Designing a minibinder against an Aspergillus CENP-V/GFA domain-containing protein

Target sequence, possibly one domain of the protein: MNYKGSCHCGAATFSFSLPADIYETEVLSCNCSICSKNGYLMVYPKASEMTIHHSEDAVTEYRWASKQYPHSFCSSCGTSLYAKGPEGSDLRAVNARTIEGVELEKLKLKPIDGRSI

Starting binder, 74 residues: SQEEKERILEEFKEILRELRKMARKSEEGKEEAFRILSIIMKILMKLEKEVTNPFVKSIIREMQILIWEHFHSQ

Co-folded model of the target and the binder:
Amino acid sequence: MNYKGSCHCGAATFSFSLPADIYETEVLSCNCSICSKNGYLMVYPKASEMTIHHSEDAVTEYRWASKQYPHSFCSSCGTSLYAKGPEGSDLRAVNARTIEGVELEKLKLKPIDGRSI
Amino acid sequence: SQEEKERILEEFKEILRELRKMARKSEEGKEEAFRILSIIMKILMKLEKEVTNPFVKSIIREMQILIWEHFHSQ
Repeated sequence: MNYKGSCHCGAATFSFSLPADIYETEVLSCNCSICSKNGYLMVYPKASEMTIHHSEDAVTEYRWASKQYPHSFCSSCGTSLYAKGPEGSDLRAVNARTIEGVELEKLKLKPIDGRSI
Repeated sequence: SQEEKERILEEFKEILRELRKMARKSEEGKEEAFRILSIIMKILMKLEKEVTNPFVKSIIREMQILIWEHFHSQ
């Protein structure tokens, strides 16, 4: 299943694929501070199944703690978009809120206690 | 089986909880926990490239996501 993501102002856009329909995919809802403050609802496409359609300057990266997991947000409107795993990883995280046309009430949310692990 | 996968992932979460306890005790413990998890992540990334069994690949993938969530709570 192919999806498009964007920020509110439209400057940052990307696309990705999931092996199943988004409404049949477990979407992680983490209670850690960065996920709760940004409202992140996580799906994890492979890097090879994700394409960035914006310039490097359209997003700003935020790194903390180990600094190995950069999070990108729109430089203009601040929408939290996606994140990457450590260098060389094919792990990507996409904020499902940014998926064009997504109906948030239909998502299968799986809570995870990120603060304890 | 799916039951086996869930048992393995629960055991892995217990390891993450122990590393969290170590990290909360001291700055030295925090640095050691980072080192251990960075090594584990590198191993999982290598294994994912070598393993062909889709069931085993899914377990490796979910372990990487759990390490991700551990670091997001730092």

The binder meets the target with three helices. Helix 3 runs through the middle of the site, setting its Trp68 among target residues including Tyr44, Tyr69, Ala83 and Leu91. Helix 1 lies against the target's C-terminal stretch, Gly114 to Ile117, and helix 2 reaches the target loops around Ser66 and Ser89.

Every structure and outcome here is a computer model's prediction, not a laboratory measurement. Each mutant is compared with the parent, the best design so far.

1. Problem: Binder Arg61, on helix 3, hydrogen-bonds to the backbone of target Tyr44 and Pro45. What does Arg61 to Leu do? Solution: Predicted affinity is about the same, and the parent stays. Leucine gives up the hydrogen bonds and rests against target Leu91, so nonpolar contact may make up for the polar bonds.

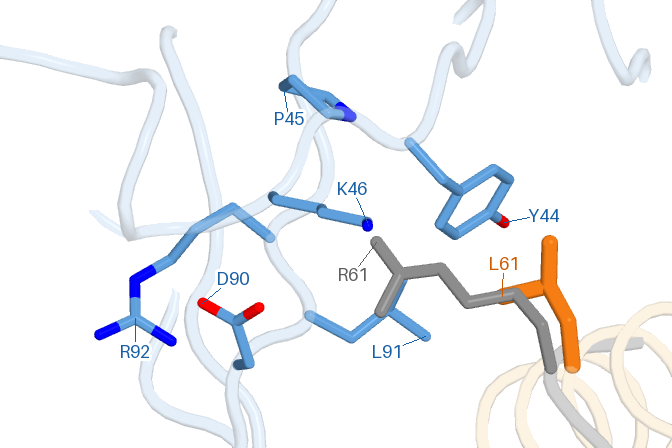
Arg61 to Leu, with the old side chain gray, the new one orange, and target residues including Tyr44, Pro45 and Leu91 blue. Throughout, dashed lines are the polar contacts of just the one model drawn; a bond that most other predictions lack is treated as absent in the text.

2. Problem: Binder Phe71, on helix 3, lies against target Ser66 and Tyr69. How does Phe71 to Tyr fare? Solution: Predicted affinity hardly moves, so Phe71 remains. Tyrosine keeps both contacts, although binder Ser38 loses its hydrogen bond to target Gln68. The shared ring probably does the work, with little added by the hydroxyl.

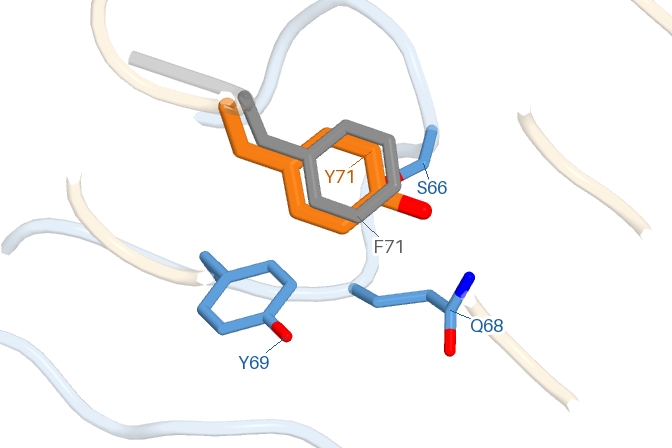
Phe71 to Tyr beside target Ser66, Gln68 and Tyr69.

3. Problem: On helix 1, binder Arg17 touches target Ile117. What follows from Arg17 to Lys? Solution: The mutant matches the parent in predicted affinity and is set aside. Lysine keeps the positive charge but makes no consistent target contact, and binder Glu69 loses touch with target Ile112. Arg17's contact seems to contribute little.

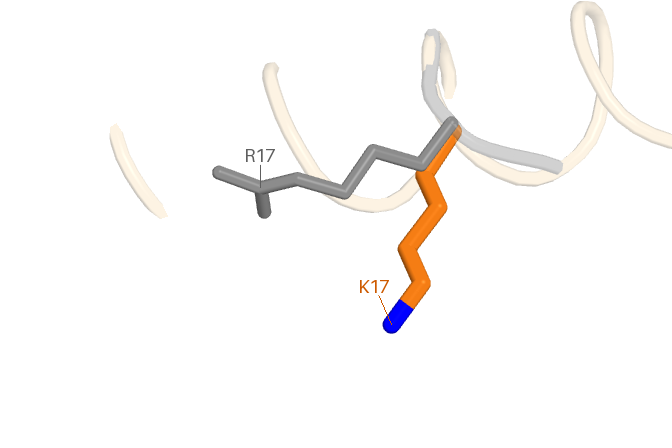
Arg17 to Lys, with the old binder overlaid on the new pose and no target residue near enough to draw.

4. Problem: Binder Ser73, at the end of helix 3, hydrogen-bonds to the backbone of target Gly114 and Arg115. What happens with Ser73 to His? Solution: Predicted affinity holds level, and serine stays. Histidine instead meets target Cys30, Cys32 and Cys35. Meanwhile, binder Leu16 and Arg17 lose contact with target Ile117, as does binder Glu69 with target Cys30. Gains and losses may roughly cancel.

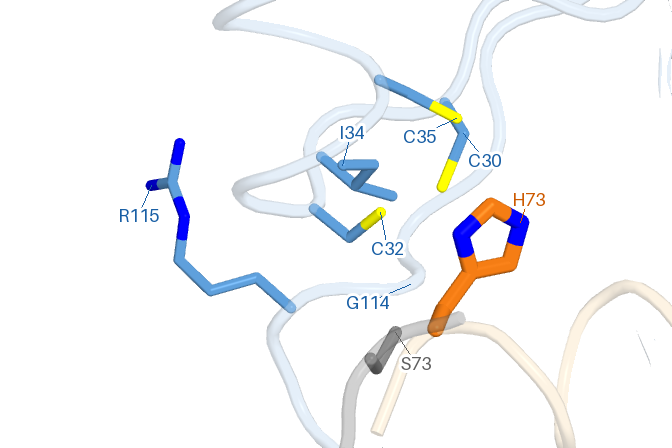
Ser73 to His among target Cys30, Cys32, Cys35, Gly114 and Arg115.

5. Problem: Binder Glu69, on helix 3, touches target Cys30 and Ile112 and hydrogen-bonds to target Tyr44. What is the effect of Glu69 to Ile? Solution: Predicted affinity is higher, and this mutant becomes the parent. Isoleucine nestles against target Ile112, Gly114 and Ile117. Binder Arg20 and Ile65 gain contacts with target Ser116 and Leu91, respectively, while binder Phe34 leaves target Ala65. Burying a charge is costly, so this largely nonpolar patch probably suits isoleucine enough to outweigh the lost hydrogen bond.

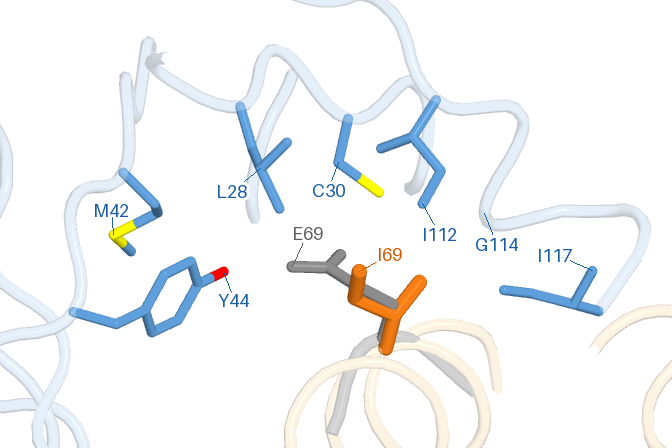
Glu69 to Ile with target Cys30, Tyr44, Ile112, Gly114 and Ile117.

6. Problem: In the new parent, binder Met41 on helix 2 rests on target Pro86. How does Met41 to Phe compare? Solution: Predicted affinity is similar, so methionine is retained. The ring reaches target Ser89 and Leu91 as well as Pro86. Binder Arg61 exchanges its bond to the backbone of target Tyr44 for a salt bridge with target Asp90. Broader contact here apparently brings no net benefit.

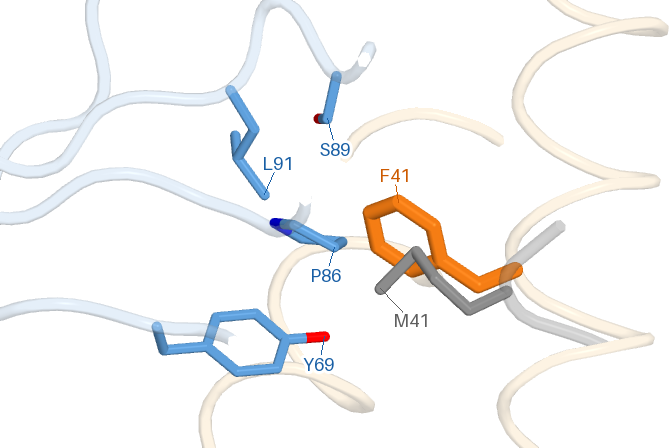
Met41 to Phe near target Tyr69, Pro86, Ser89 and Leu91.

7. Problem: Binder Ile65, on helix 3, sits against target Tyr44 and Leu91. What comes of Ile65 to Tyr? Solution: The mutant has lower predicted affinity and is dropped. Tyrosine touches the same residues, but binder Arg61 loses its bonds to the backbone of target Tyr44 and Pro45 and pairs with target Asp90. Binder Gln64 gains contact with target Leu91. The larger ring may fit poorly and disturb its neighbors.

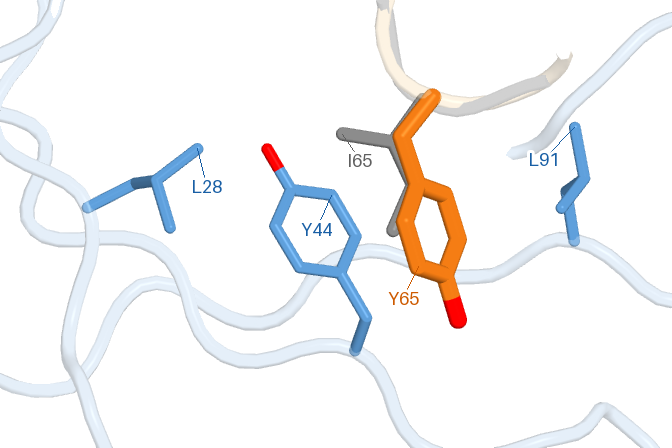
Ile65 to Tyr beside target Leu28, Tyr44 and Leu91.

8. Problem: In the parent, binder Arg61 bonds to the backbone of target Tyr44 and Pro45 and touches target Lys46 and Leu91. What does Arg61 to Phe do? Solution: Predicted affinity is essentially unchanged, and arginine stays. Phenylalanine lies against target Tyr44, Lys46 and Leu91. As with leucine, packing seems able to stand in for the hydrogen bonds.

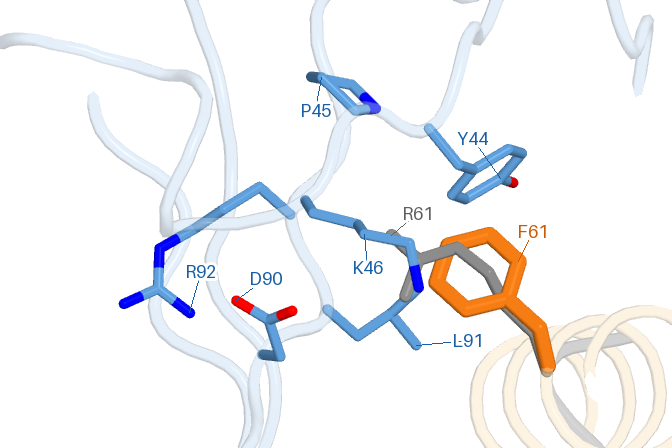
Arg61 to Phe with target Tyr44, Pro45, Lys46 and Leu91.

9. Problem: Binder Met45, on helix 2, contacts the target loop at Gly88 and Ser89. How does Met45 to Val fare? Solution: With predicted affinity about equal, the parent stands. The shorter valine reaches only target Ser89, and binder Arg61 gains a salt bridge with target Asp90. Methionine's length appears dispensable.

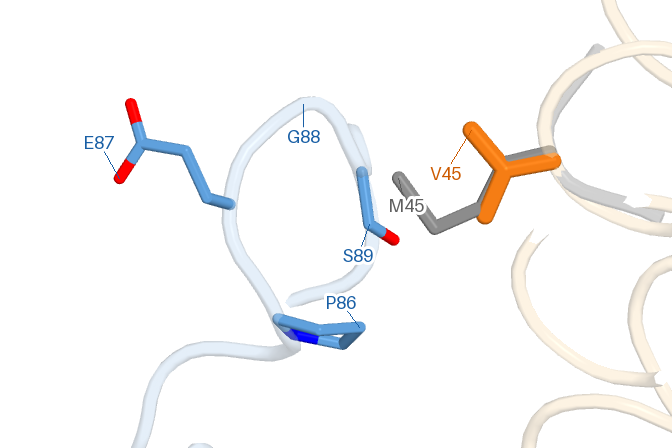
Met45 to Val facing target Pro86, Glu87, Gly88 and Ser89.

10. Problem: Binder His70, on helix 3, leans on target Ile117 and hydrogen-bonds to its backbone. What happens with His70 to Val? Solution: Predicted affinity is lower, so histidine is kept. Valine still touches target Ile117, but its side chain cannot hydrogen-bond, a likely cause of the decline. Among nearby shifts, binder Ile69 loses target Ile117, and binder Arg20 trades contact with target Ser116 for a bond to the backbone of target Gly114.

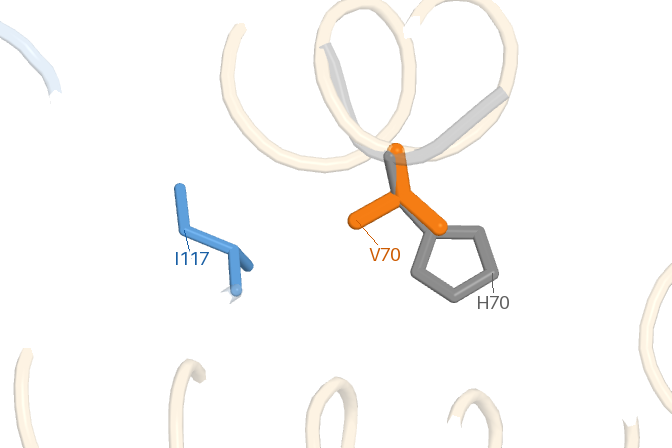
His70 to Val next to target Ile117.

11. Problem: Binder Lys49, on helix 2, has no persistent contact with the target. What is the effect of Lys49 to Tyr? Solution: Little changes in predicted affinity, and lysine remains. Tyrosine finds no lasting partner either, suggesting that this position lies outside the working interface.

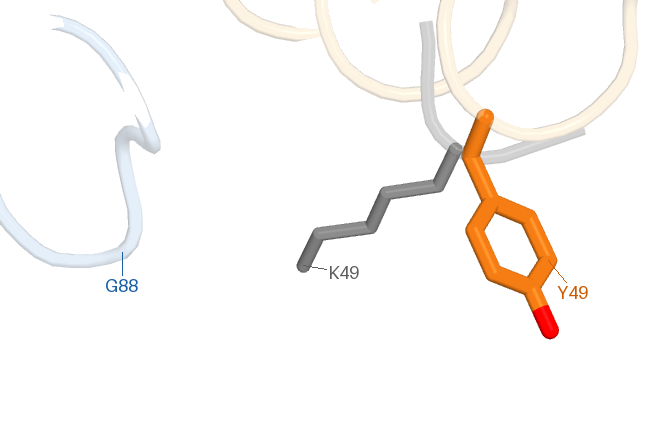
Lys49 to Tyr with target Gly88.

12. Problem: Binder Met45 lies along target Gly88 and Ser89. What follows from Met45 to Arg? Solution: Predicted affinity is comparable, and the substitution is not carried forward. Arginine touches target Ser89 and hydrogen-bonds to the backbone of target Glu87, while binder Ile65 loses target Leu91. Since methionine, valine and arginine fare alike, this loop seems tolerant of both size and charge.

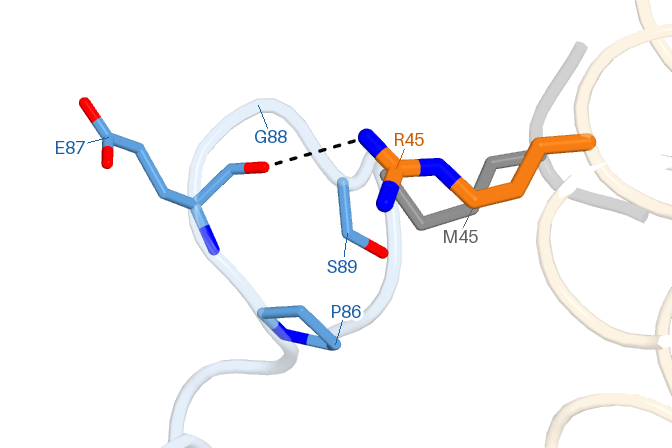
Met45 to Arg beside target Pro86, Glu87, Gly88 and Ser89.

13. Problem: Binder His70 meets target Ile117 through both packing and a hydrogen bond. How does His70 to Ile compare? Solution: Lower predicted affinity leaves the parent in place. Isoleucine keeps the packing without the bond, and binder Arg24 loses its bond to the backbone of target Arg115. Together with valine, this suggests that a branched nonpolar side chain cannot replace histidine's polar ring.

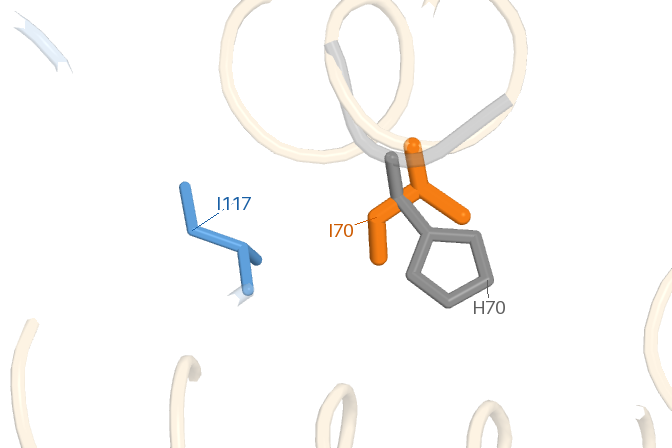
His70 to Ile next to target Ile117.

14. Problem: Binder Ile69 contacts target Ile112, Gly114 and Ile117. What does Ile69 to Phe do? Solution: Predicted affinity comes out lower, and isoleucine stays. The ring keeps target Ile112 but exchanges Gly114 and Ile117 for Leu28, Cys30 and Tyr44. Binder Ile65 and Trp68 lose target Leu91 and Arg92, respectively, though binder Phe34 regains target Ala65. Shape probably matters as well as hydrophobicity, with the ring unsettling the packing along helix 3.

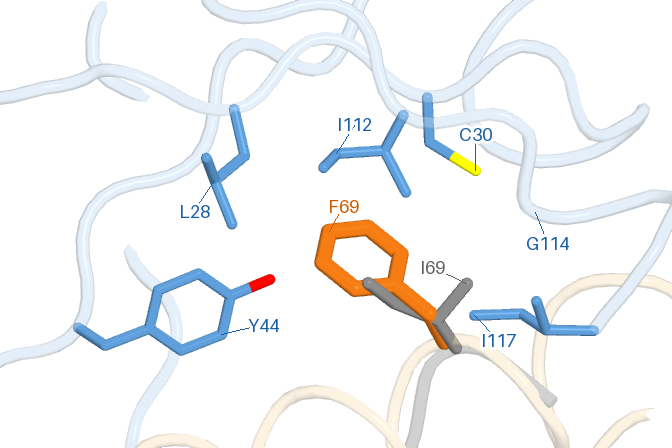
Ile69 to Phe among target Leu28, Cys30, Tyr44, Ile112, Gly114 and Ile117.

15. Problem: In this parent, binder Ser73 hydrogen-bonds to the backbone of target Gly114. What comes of Ser73 to Trp? Solution: This mutant is lower in predicted affinity and is discarded. Tryptophan drops the bond and presses against target Cys30, Cys32, Ile34 and Cys35. Binder Leu16 loses target Ile117, and binder Gln74 loses target Ala65. Histidine reaches the same cysteines without penalty in the earlier parent, so tryptophan's greater bulk may be the trouble.

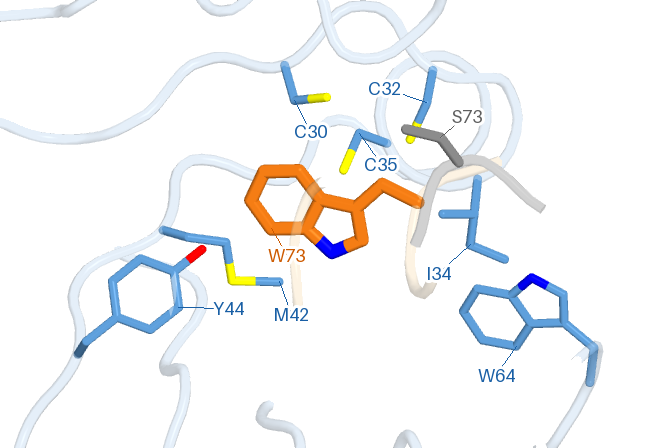
Ser73 to Trp near target Cys30, Cys32, Ile34 and Cys35, with the old binder overlaid on the new pose.

16. Problem: Binder Ile69 occupies the patch formed by target Ile112, Gly114 and Ile117. How does Ile69 to Ser fare? Solution: Predicted affinity is lower, so the parent is retained. Serine only grazes those residues and target Cys30. Other contacts shuffle: for example, binder Arg61 loses its bond to target Pro45, while binder Ser73 gains one to target Arg115. A small polar side chain likely leaves the patch underfilled.

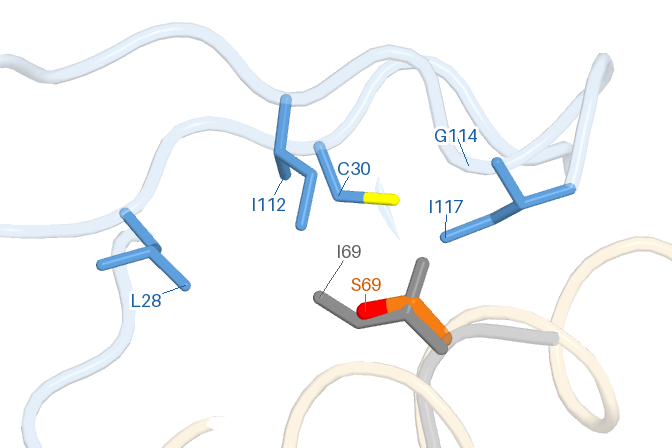
Ile69 to Ser with target Cys30, Ile112, Gly114 and Ile117.

17. Problem: Binder Ser73 bonds to the target backbone at Gly114. What happens with Ser73 to Ala? Solution: Predicted affinity shows no clear change, and serine remains. Alanine lacks the bond and touches target Cys32. That bond appears optional, since both alanine and histidine manage without it.

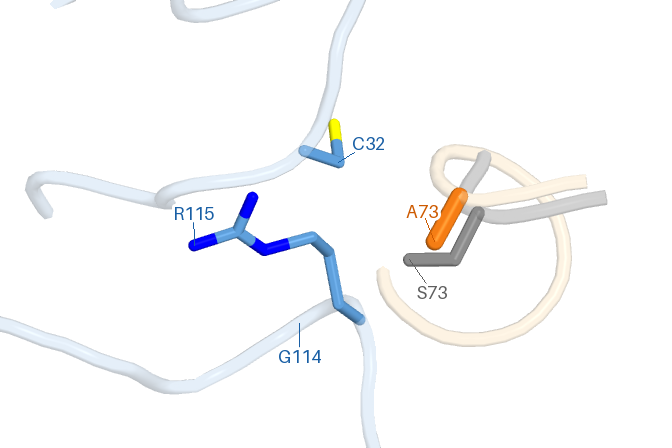
Ser73 to Ala near target Cys32, Gly114 and Arg115.

18. Problem: Binder His72, on helix 3, touches target Cys32, Ile34, Trp64 and His71, and hydrogen-bonds to that histidine. What is the effect of His72 to Gln? Solution: Predicted affinity is far higher, and the mutant becomes the parent. Glutamine leaves target His71 but keeps the other partners, and a backbone hydrogen bond now links it with target Trp64. Binder Trp68 gains contact with target His71. The slimmer, more flexible side chain may fit this spot more easily, allowing the new bond and closer seating of binder Trp68.

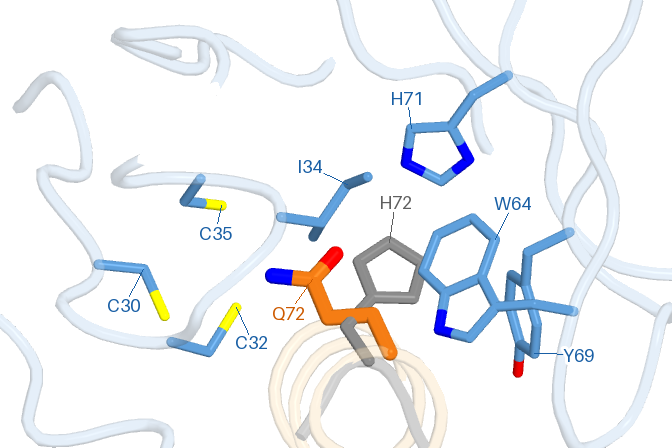
His72 to Gln among target Cys32, Ile34, Trp64 and His71.

The best design carries Glu69 to Ile and His72 to Gln. Its predicted affinity is far higher than that of the starting binder, and its interface is modelled with confidence.

Final sequence: SQEEKERILEEFKEILRELRKMARKSEEGKEEAFRILSIIMKILMKLEKEVTNPFVKSIIREMQILIWIHFQSQ

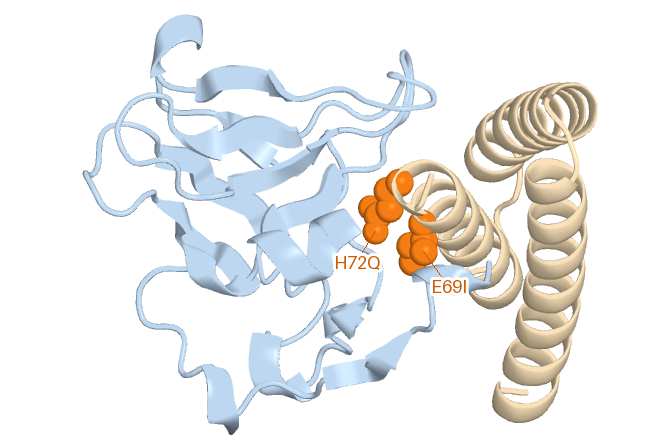
The whole final complex, with the target pale blue, the binder pale orange, and the substituted binder side chains Ile69 and Gln72 as orange spheres.

For this target, the predictions favor an interface carried by binder helix 3. Position 69 does best with a medium-sized nonpolar side chain, isoleucine, against target Ile112, Gly114 and Ile117. Position 72 strongly favors glutamine over histidine beside target Trp64. Position 70 favors histidine, probably for its bond to the backbone of target Ile117, and position 65 favors isoleucine over tyrosine against target Tyr44 and Leu91. Binder Trp68 makes the broadest contact, and binder Arg20 and Arg24 bond to the target's C-terminal backbone, though no mutant tests these three.

Binder positions 17, 41, 45, 49, 61 and 71 accept the substitutions tried without clear gain or loss, and position 73 accepts serine, alanine or histidine. The predictions favor avoiding glutamate or serine at 69, valine or isoleucine at 70, and large aromatic rings at 65, 69 and 73, even where a ring reaches more of the target.